The target is a bacterial acylphosphatase, a small enzyme that hydrolyzes acyl phosphates. Its site lies mostly on two helical stretches and mixes nonpolar surface with acidic side chains.

Target sequence: MAADRAATHLILHGRVQGVFYRDWTVETARGLGLTGWVRNLPNGTVEAQLEGDEGAVAQMIEEMRDGPPRASVDRIERRDTEPQGFDSFARR

The binder is a nanobody, numbered sequentially along its chain rather than by an antibody scheme.

Starting binder: DVQLQESGGGLVQAGGSLRLSCAASGSLGGFPSPGWWRQAPGKEREFVARIKRSTPGRLADSVKGRFTISIDSAENTLALQMNRLKPEDTAVYYCFAFNGKPYWGQGTQVTVSS

This is the structural model for those sequences.
């Protein structure tokens, strides 16, 4: 468990802006005990950094494939990163 | 803290069926998206299925049409019905749930012989 800390950077494509995706992401990530952040990018995508338990990060990514009811996620780009040590999960 | 315990794993020939159960010490109704993951030797943990209260469950593409996920509220258990099993389904299967923090079971071994 202690050796299972993970950090992952994501870019989400699809109908992901204007559908409450960021607020949904914050609520869901906090429910999984994750830290990091989520933000909209000017090109219409959503960017996120997830940090925490390896299993919880994996689960969050699967939740993000659904997103909130009005979202439609076409593709998720994933890149594992070094943890930055965030102490909360918030919108940026 | 919620305890999750899987059961129902075992050895089965290809084409066969198994039903996994996950018993929870707390109400499963308090979790938005309980489900199953699996891990084969030498591979990363792989999503299998999850079920949400207000929508149909989601299944990984590799198991659609063969696996079904359900919740038995009376028994407070999460179930995974696995039909037409293939050797590629061989793995340790883990129950998971989250509500403020993640909870994982200890896993149950499923082995599918050719």
């Amino acid at each position: 468990m202690a050796a299972d800390r993970a950090a992952t950077h994501l870019i989400l494509h699809g109908r992901v802006q204007g559908v409450f995706y960021r607020d949904w992401t914050v609520e869901t990530a906090r429910g999984l005990g994750l830290t990091g952040w989520v933000r909209n990018l000017p090109n219409g995508t959503v960017e996120a950094q997830l940090e925490g338990d390896e299993g919880a990060v994996a689960q969050m990514i699967e939740e993000m494939r659904d997103g909130p009811p009005r979202a439609s996620v076409d593709r998720i780009e994933r890149r594992d990163t070094e943890p930055q040590g965030f102490d909360s999960f918030a919108r940026r | 803290d919620v305890q999750l315990q899987e059961s129902g794993g075992g050895l089965v020939q290809a084409g066969g069926s198994l039903r996994l159960s996950c018993a929870a010490s707390g109400s499963l109704g308090g979790f938005p998206s309980p489900g199953w993951w699996r891990q084969a030797p030498g591979k990363e943990r792989e999503f299998v299925a999850r079920i949400k209260r207000s929508t149909p469950g989601r299944l990984a593409d590799s198991v659609k049409g063969r696996f079904t996920i359900s919740i038995d509220s009376a028994e407070n258990t999460l179930a995974l019905q696995m039909n037409r099993l293939k050797p590629e389904d061989t793995a340790v299967y883990y129950c998971f749930a989250f509500n403020g923090k993640p909870y994982w079971g200890q896993g149950t071994q499923v082995t599918v012989s050719s």

All structures and binding effects described here are computed predictions, not measurements.

At the outset, the binder's CDR2 residues Arg50, Lys52 and Arg58 face the target's acidic Glu63 and Asp66. Its CDR3 lies over target Gly31, Leu32 and Ala56, while framework residues Trp37, Phe47 and Trp104 cover the target helix from Gly55 to Glu62. Each variant is made from the incumbent, the best design so far, and compared with it.

## Variant 1: CDR2 and CDR3

Lys52→Asp + Phe98→Ser + Asn99→Leu + Pro102→Met makes predicted binding much weaker. No reliable pose emerges. Aspartate puts negative charge where lysine paired with target Glu63 and Asp66, and serine removes a ring that lay against target Gly31, Leu32, Gln59 and Glu63. Either could hurt, but neither is separated from the other substitutions.

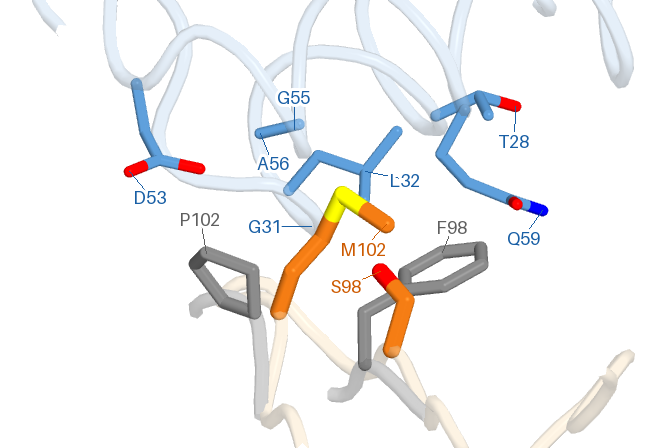
Phe98→Ser and Pro102→Met are laid onto the earlier pose near target Leu32, Ala56 and Gln59, with old side chains gray, new ones orange and target residues blue. Throughout, dashed lines are the polar contacts of just the one model drawn; the text counts only contacts that most of the models share.

## Variant 2: position 102

Against the incumbent, the Pro102→Leu variant loses heavily on predicted affinity. This CDR3 proline rests on target Ala56, and with leucine the complex cannot be placed confidently. Proline restricts the backbone, so its role here may include shaping the loop.

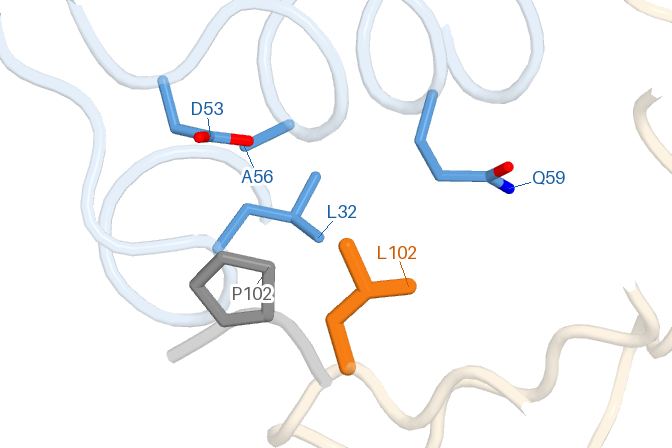
Pro102→Leu is shown near target Leu32, Asp53, Ala56 and Gln59.

## Variant 3: position 102 again

Pro102→Ala sharply weakens modelled binding. Again there is no dependable pose. Since a small side chain fails as well as a larger one, crowding at target Ala56 is unlikely to be the whole explanation. This version of CDR3 seems to rely on proline.

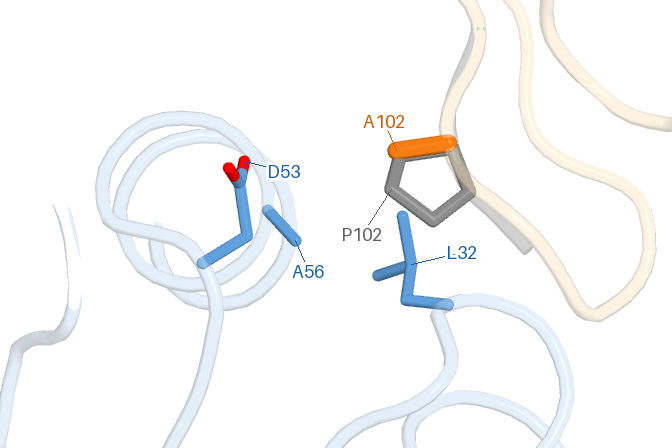
Pro102→Ala is laid onto the earlier pose beside target Leu32, Asp53 and Ala56.

## Variant 4: position 98

Were the binder to take on Phe98→Tyr, the expected result would be an improvement in binding. The CDR3 ring still lies against target Gly31, Leu32 and Gln59, and now hydrogen-bonds to Glu63. The added hydroxyl plausibly suits this border between nonpolar and acidic surface.

Binder Arg58 and Pro102 gain packing on target Asp66 and Asp53, respectively, while Arg50 loses its hydrogen bond to the target Glu62 backbone and Lys52 its salt bridge to Asp66. Tyr98 is carried forward.

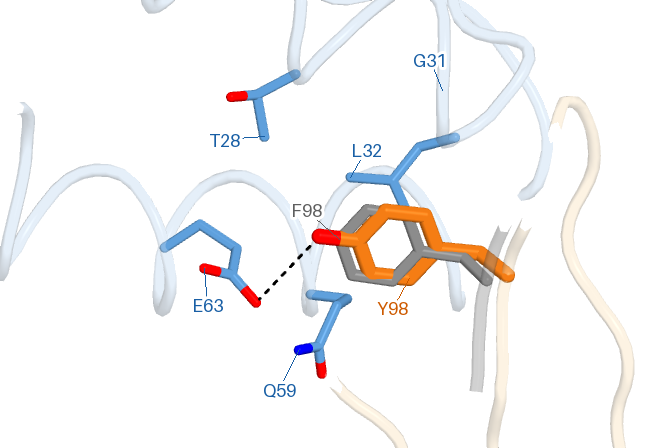
Phe98→Tyr is shown with target Gly31, Leu32, Gln59 and Glu63.

## Variant 5: position 33

Ser33→Met makes computed binding weaker. This CDR1 position trades a hydrogen bond to target Glu63 for packing against Leu32 and Glu63, and the pose shifts. Binder Tyr98 moves toward target Gly33, giving up Gln59 and Glu63, while binder Gly100 loses its backbone hydrogen bond to target Gly31. A new salt bridge from Arg58 to target Glu62 apparently does not compensate. Methionine and tyrosine may be competing for space.

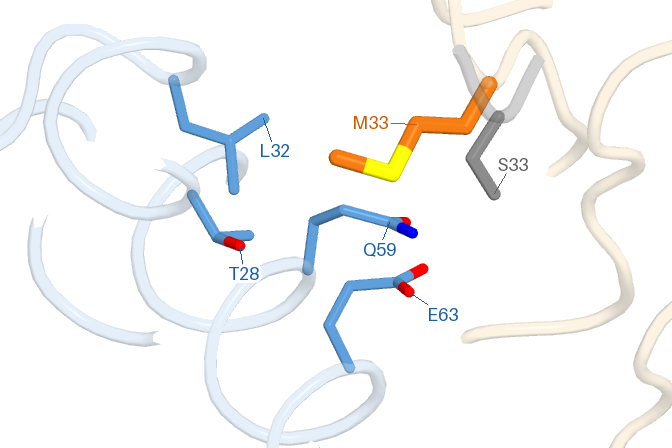
Ser33→Met is shown with target Thr28, Leu32, Gln59 and Glu63.

## Variant 6: position 32

Against the incumbent, the Pro32→Phe variant loses badly on predicted affinity. This CDR1 proline has no persistent contact with the target, and the variant has no trustworthy pose, so contacts do not explain the result. A large ring may not fit among the present neighbors.

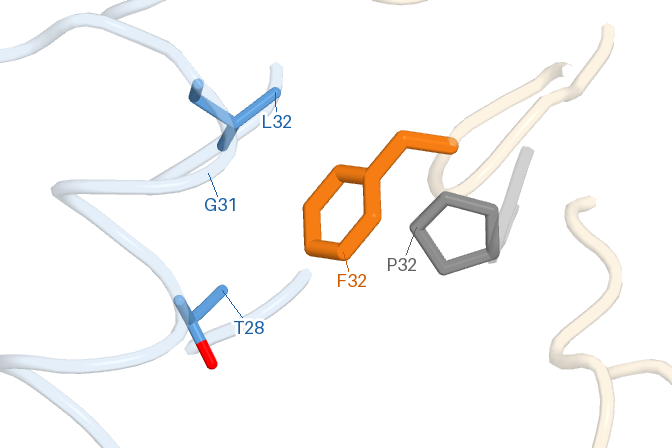
Pro32→Phe is shown near target Thr28, Gly31 and Leu32.

## Variant 7: position 33 again

Ser33→Leu greatly weakens predicted binding. Leucine cannot reproduce serine's hydrogen bond to target Glu63, and no convincing pose is found. Being branched and less flexible than methionine, it may be even harder to accommodate beside the binder's Tyr98.

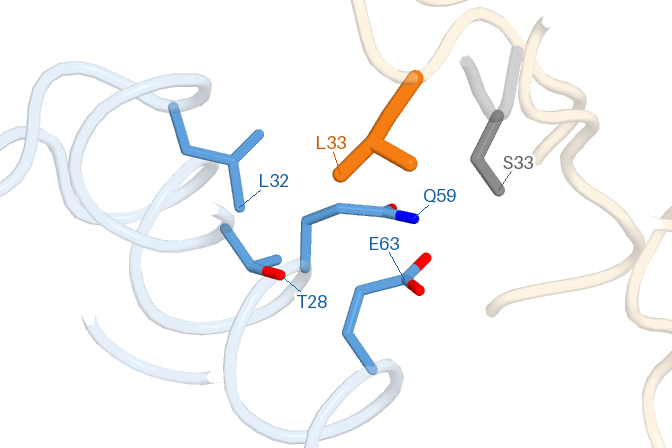
Ser33→Leu is shown near target Leu32, Gln59 and Glu63.

## Variant 8: CDR1 and CDR3

Were the binder to take on Ser33→Gly + Tyr98→Phe + Gly100→Ala + Pro102→Lys, the predicted result would be a large loss of binding. The pose is uncertain. The hydroxyls at binder positions 33 and 98 that bonded to target Glu63 are gone, and CDR3 loses a glycine and a proline that may set its shape. No single cause can be picked out.

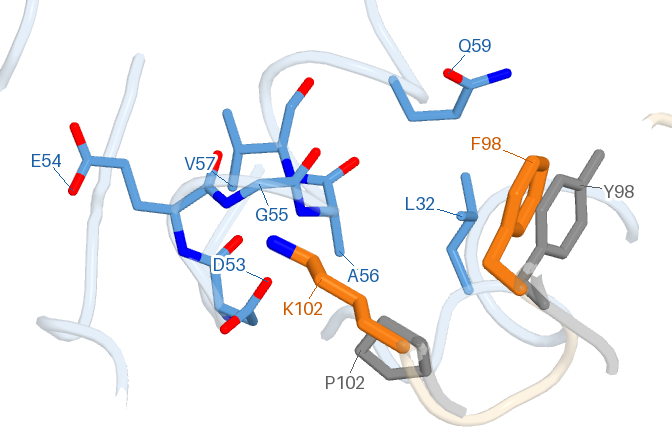
Tyr98→Phe and Pro102→Lys are laid onto the earlier pose near target Leu32, Asp53, Ala56 and Gln59.

## Variant 9: across the CDRs

Ser33→Asn + Arg58→Phe + Tyr98→Asn + Pro102→Phe makes modelled binding far weaker. No credible pose results. The set removes Arg58's salt bridge to target Asp66 and the ring covering target Gly31 and Leu32, and it places bulk where proline met Asp53 and Ala56. The damage could come from any of these, or from Asn33.

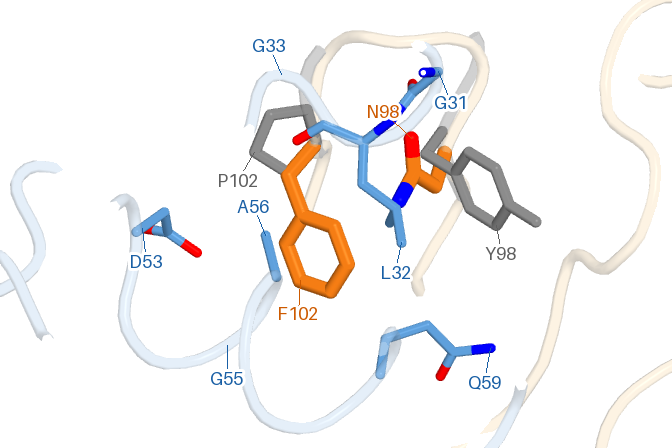
Tyr98→Asn and Pro102→Phe are laid onto the earlier pose near target Gly31, Leu32, Asp53 and Ala56.

## Variant 10: CDR1 and CDR3 again

Against the incumbent, the Pro32→Phe + Ser33→Met + Tyr98→Ala + Pro102→Ala variant wins on predicted affinity. Binder Phe32 now lies against target Thr28, Gly31 and Leu32, and Met33 reaches Leu32, Gln59 and Glu63. Binder Ala98 keeps only target Leu32, and Ala102 only Asp53. Arg58 gains a salt bridge to target Glu62 but packs less on Asp66, Arg50 loses its bridge to Asp66, and Lys101 loses its backbone bond to target Gly31.

Phe32, Met33 and Ala102 each lost when tried alone. A reasonable inference is that shrinking residue 98 frees room for CDR1 to cover the patch CDR3 held, although no variant isolates that effect. All four substitutions are carried forward.

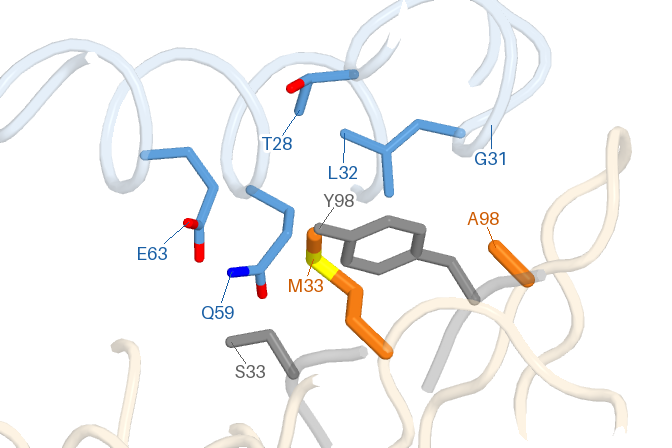
Tyr98→Ala and Ser33→Met are shown with target Thr28, Gly31, Leu32, Gln59 and Glu63.

## Variant 11: positions 33, 50, 96 and 102

Met33→Tyr + Arg50→Asn + Phe96→Asp + Ala102→Thr severely weakens computed binding. The complex has no reliable pose. Asparagine cannot keep the salt bridge to target Glu63, aspartate replaces a ring resting on target Leu32 and Gln59, and tyrosine is stiffer than the methionine it replaces. Their separate effects, and threonine's, are unknown.

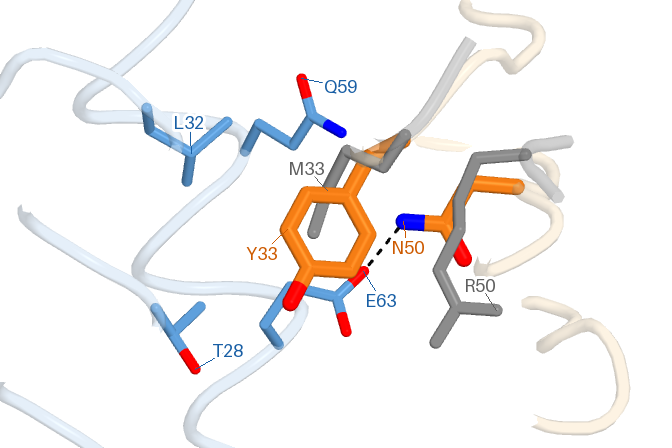
Met33→Tyr and Arg50→Asn are shown near target Leu32, Gln59 and Glu63.

## Variant 12: positions 32, 50, 58 and 96

Were the binder to take on Phe32→Ser + Arg50→Pro + Arg58→Asp + Phe96→Ser, the expected result would be a steep loss of binding. No pose is well supported. The rings around target Leu32 disappear along with the arginines paired with target Glu62, Glu63 and Asp66. Nonpolar cover and charge pairing are removed together, so their shares cannot be judged.

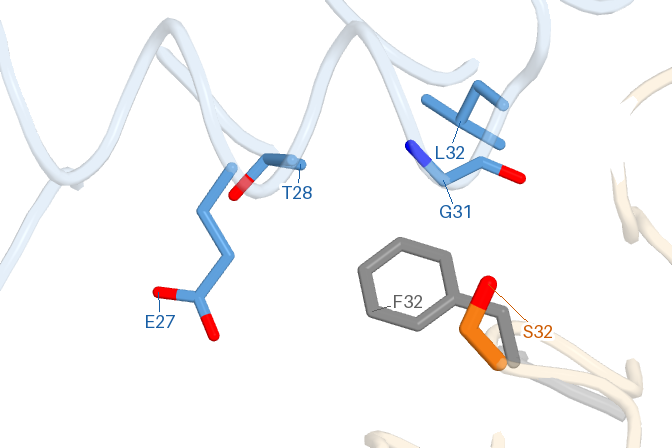
Phe32→Ser is laid onto the earlier pose near target Thr28, Gly31 and Leu32.

## Variant 13: position 52

Lys52→Gly makes predicted binding weaker. The CDR2 salt bridge to target Glu63 vanishes, glycine makes no lasting contact, and binder Met33 slips off target Gln59. The cost may reflect less positive charge near an acidic surface, a looser loop, or both.

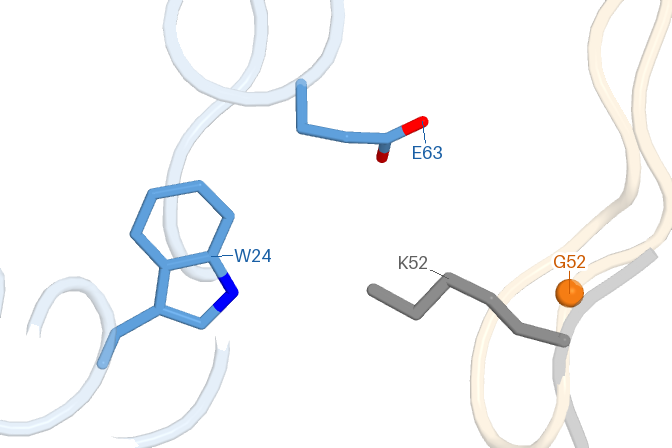
Lys52→Gly is shown with target Trp24 and Glu63.

## Variant 14: position 50

Against the incumbent, the Arg50→Tyr variant loses by a wide margin on modelled affinity. Tyrosine touches target Glu63 and hydrogen-bonds to it, but the salt bridge is gone. Binder Met33 gains a backbone hydrogen bond to target Gln59, while Trp37 loses contact with target Glu62. A neutral donor seems a poor replacement for a positive charge here.

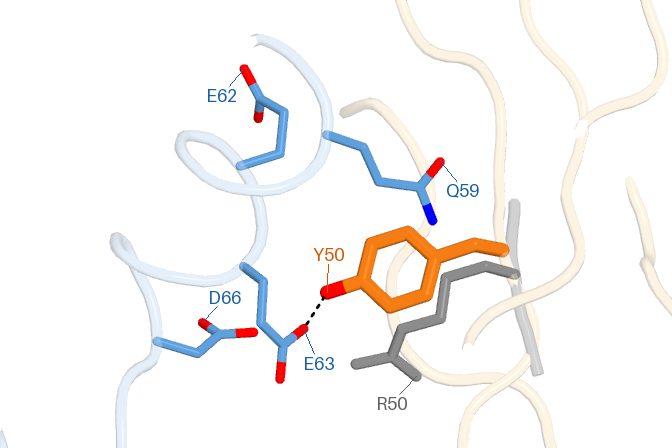
Arg50→Tyr is shown with target Gln59, Glu62, Glu63 and Asp66.

## Variant 15: positions 32, 58, 96 and 98

Phe32→Tyr + Arg58→Thr + Phe96→Val + Ala98→Leu strongly weakens predicted binding. The pose cannot be established. Threonine gives up the salt bridges to target Glu62 and Asp66, while the other substitutions reshape the binder's packing around target Leu32. Leucine might refill space that CDR1 needs, but this variant cannot test that alone.

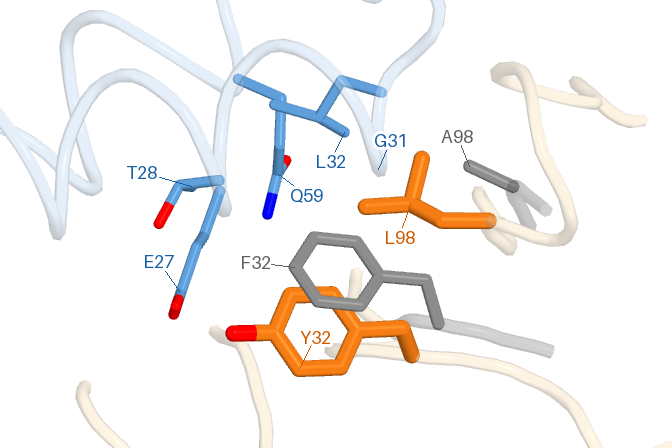
Phe32→Tyr and Ala98→Leu are shown near target Thr28, Gly31, Leu32 and Gln59.

## Variant 16: position 96

Were the binder to take on Phe96→Glu, the computed result would be a major loss of binding. This CDR3 ring sits against target Leu32 and Gln59, and glutamate leaves no dependable pose. It probably both removes nonpolar packing and brings negative charge toward an already acidic site.

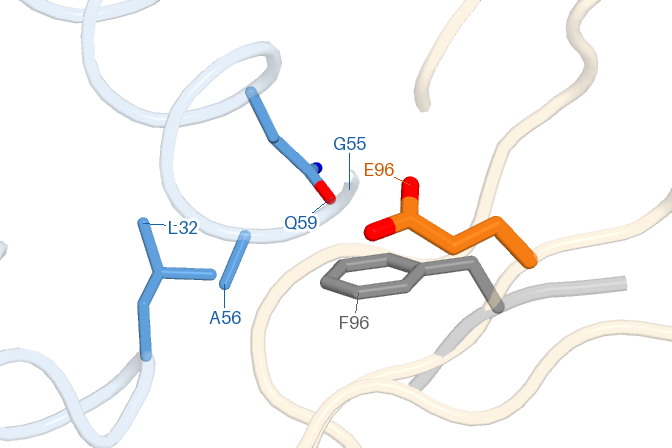
Phe96→Glu is shown near target Leu32, Gly55, Ala56 and Gln59.

## Variant 17: positions 32, 50, 52 and 100

Phe32→Leu + Arg50→Gly + Lys52→Tyr + Gly100→Tyr makes expected binding much weaker. No confident placement is found. The binder loses its salt bridges to target Glu63 and its ring against target Thr28, and gains bulk where its backbone bonded to target Gly31. Losing Arg50 fits the earlier result there, but the other substitutions may contribute.

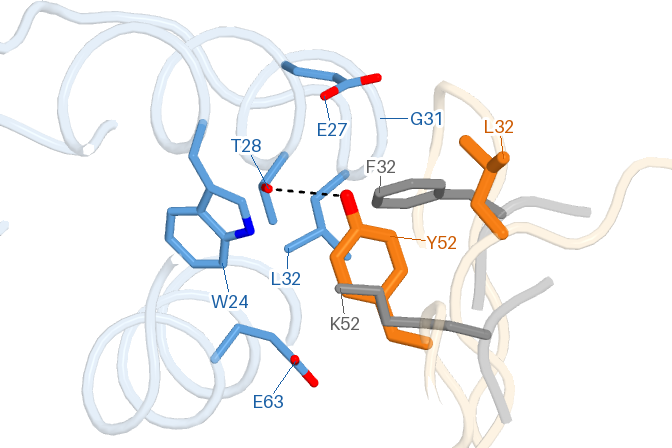
Phe32→Leu and Lys52→Tyr are shown near target Trp24, Thr28, Gly31 and Glu63.

## Variant 18: position 58

Against the incumbent, the Arg58→Phe variant loses heavily on predicted affinity. Arginine forms salt bridges with target Glu62 and Asp66 and hydrogen-bonds to the Glu62 backbone, whereas phenylalanine only grazes Asp66. Binder Met33 also loses target Gln59. This acidic edge appears to need a long, positively charged partner.

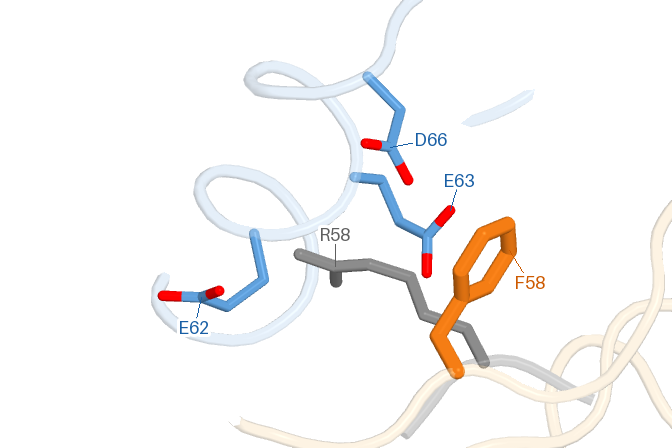
Arg58→Phe is shown with target Glu62, Glu63 and Asp66.

## Variant 19: position 34

Pro34→Val greatly improves predicted binding. Neither side chain at this CDR1 position makes steady contact with the target. Binder Phe32 and Phe96 actually lose their packing on target Leu32, and Lys52 its salt bridge to Glu63, so the contacts do not explain the gain. Valine restores a backbone NH and favors extended structure, which may better support CDR1. Val34 is carried forward.

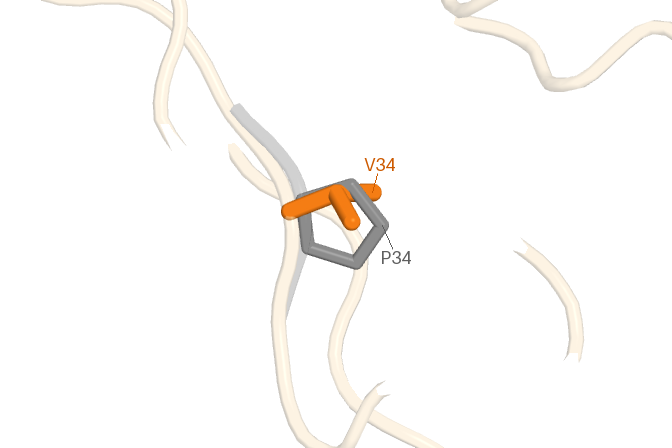
Pro34→Val is shown with no target residue close enough to be drawn.

## The resulting design

Variant 19 is the best overall, with a confidently modelled interface and far stronger predicted binding than the start. It carries Pro32→Phe + Ser33→Met + Pro34→Val + Phe98→Ala + Pro102→Ala.

Final binder: DVQLQESGGGLVQAGGSLRLSCAASGSLGGFFMVGWWRQAPGKEREFVARIKRSTPGRLADSVKGRFTISIDSAENTLALQMNRLKPEDTAVYYCFAANGKAYWGQGTQVTVSS

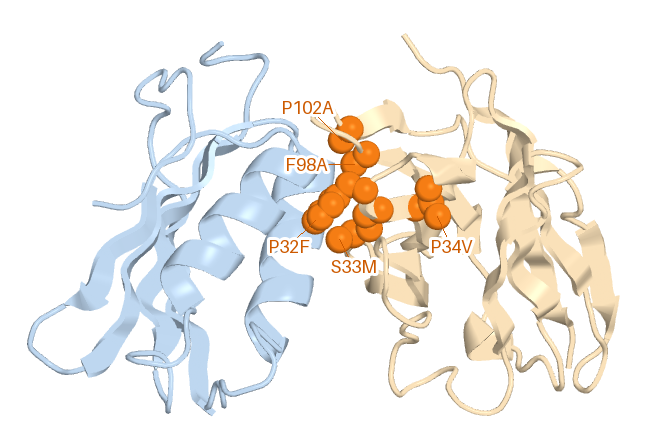
The final complex is shown with the target pale blue, the binder pale orange and the side chains that differ from the start as orange spheres.

## What the target wants

The predictions favor positive charge at the acidic patch, with binder Arg50 facing target Glu63 and Arg58 facing Asp66. Neutral aromatics at either position are costly. Lys52 is preferred to glycine, although its salt bridge is absent from the final model.

Around target Thr28, Gly31, Leu32 and Gln59, they favor nonpolar side chains that fit together: binder Phe32, flexible Met33, small Ala98 and aromatic Phe96, with Val34 away from the interface. Binder Gly100 supplies a backbone hydrogen bond to target Gly31. The framework's Trp37, Phe47 and Trp104 cover the target helix from Gly55 to Glu62, with hydrogen bonds from Trp37 to target Gln59 and from Trp104 to Asp53, though none of these positions was varied.

The predictions argue against an acid at binder position 96, against removing the CDR2 arginines, and against enlarging positions 32 or 33 while a ring occupies 98. They favor treating positions 32, 33, 98 and 102 as a group, since substitutions that lose alone can win together.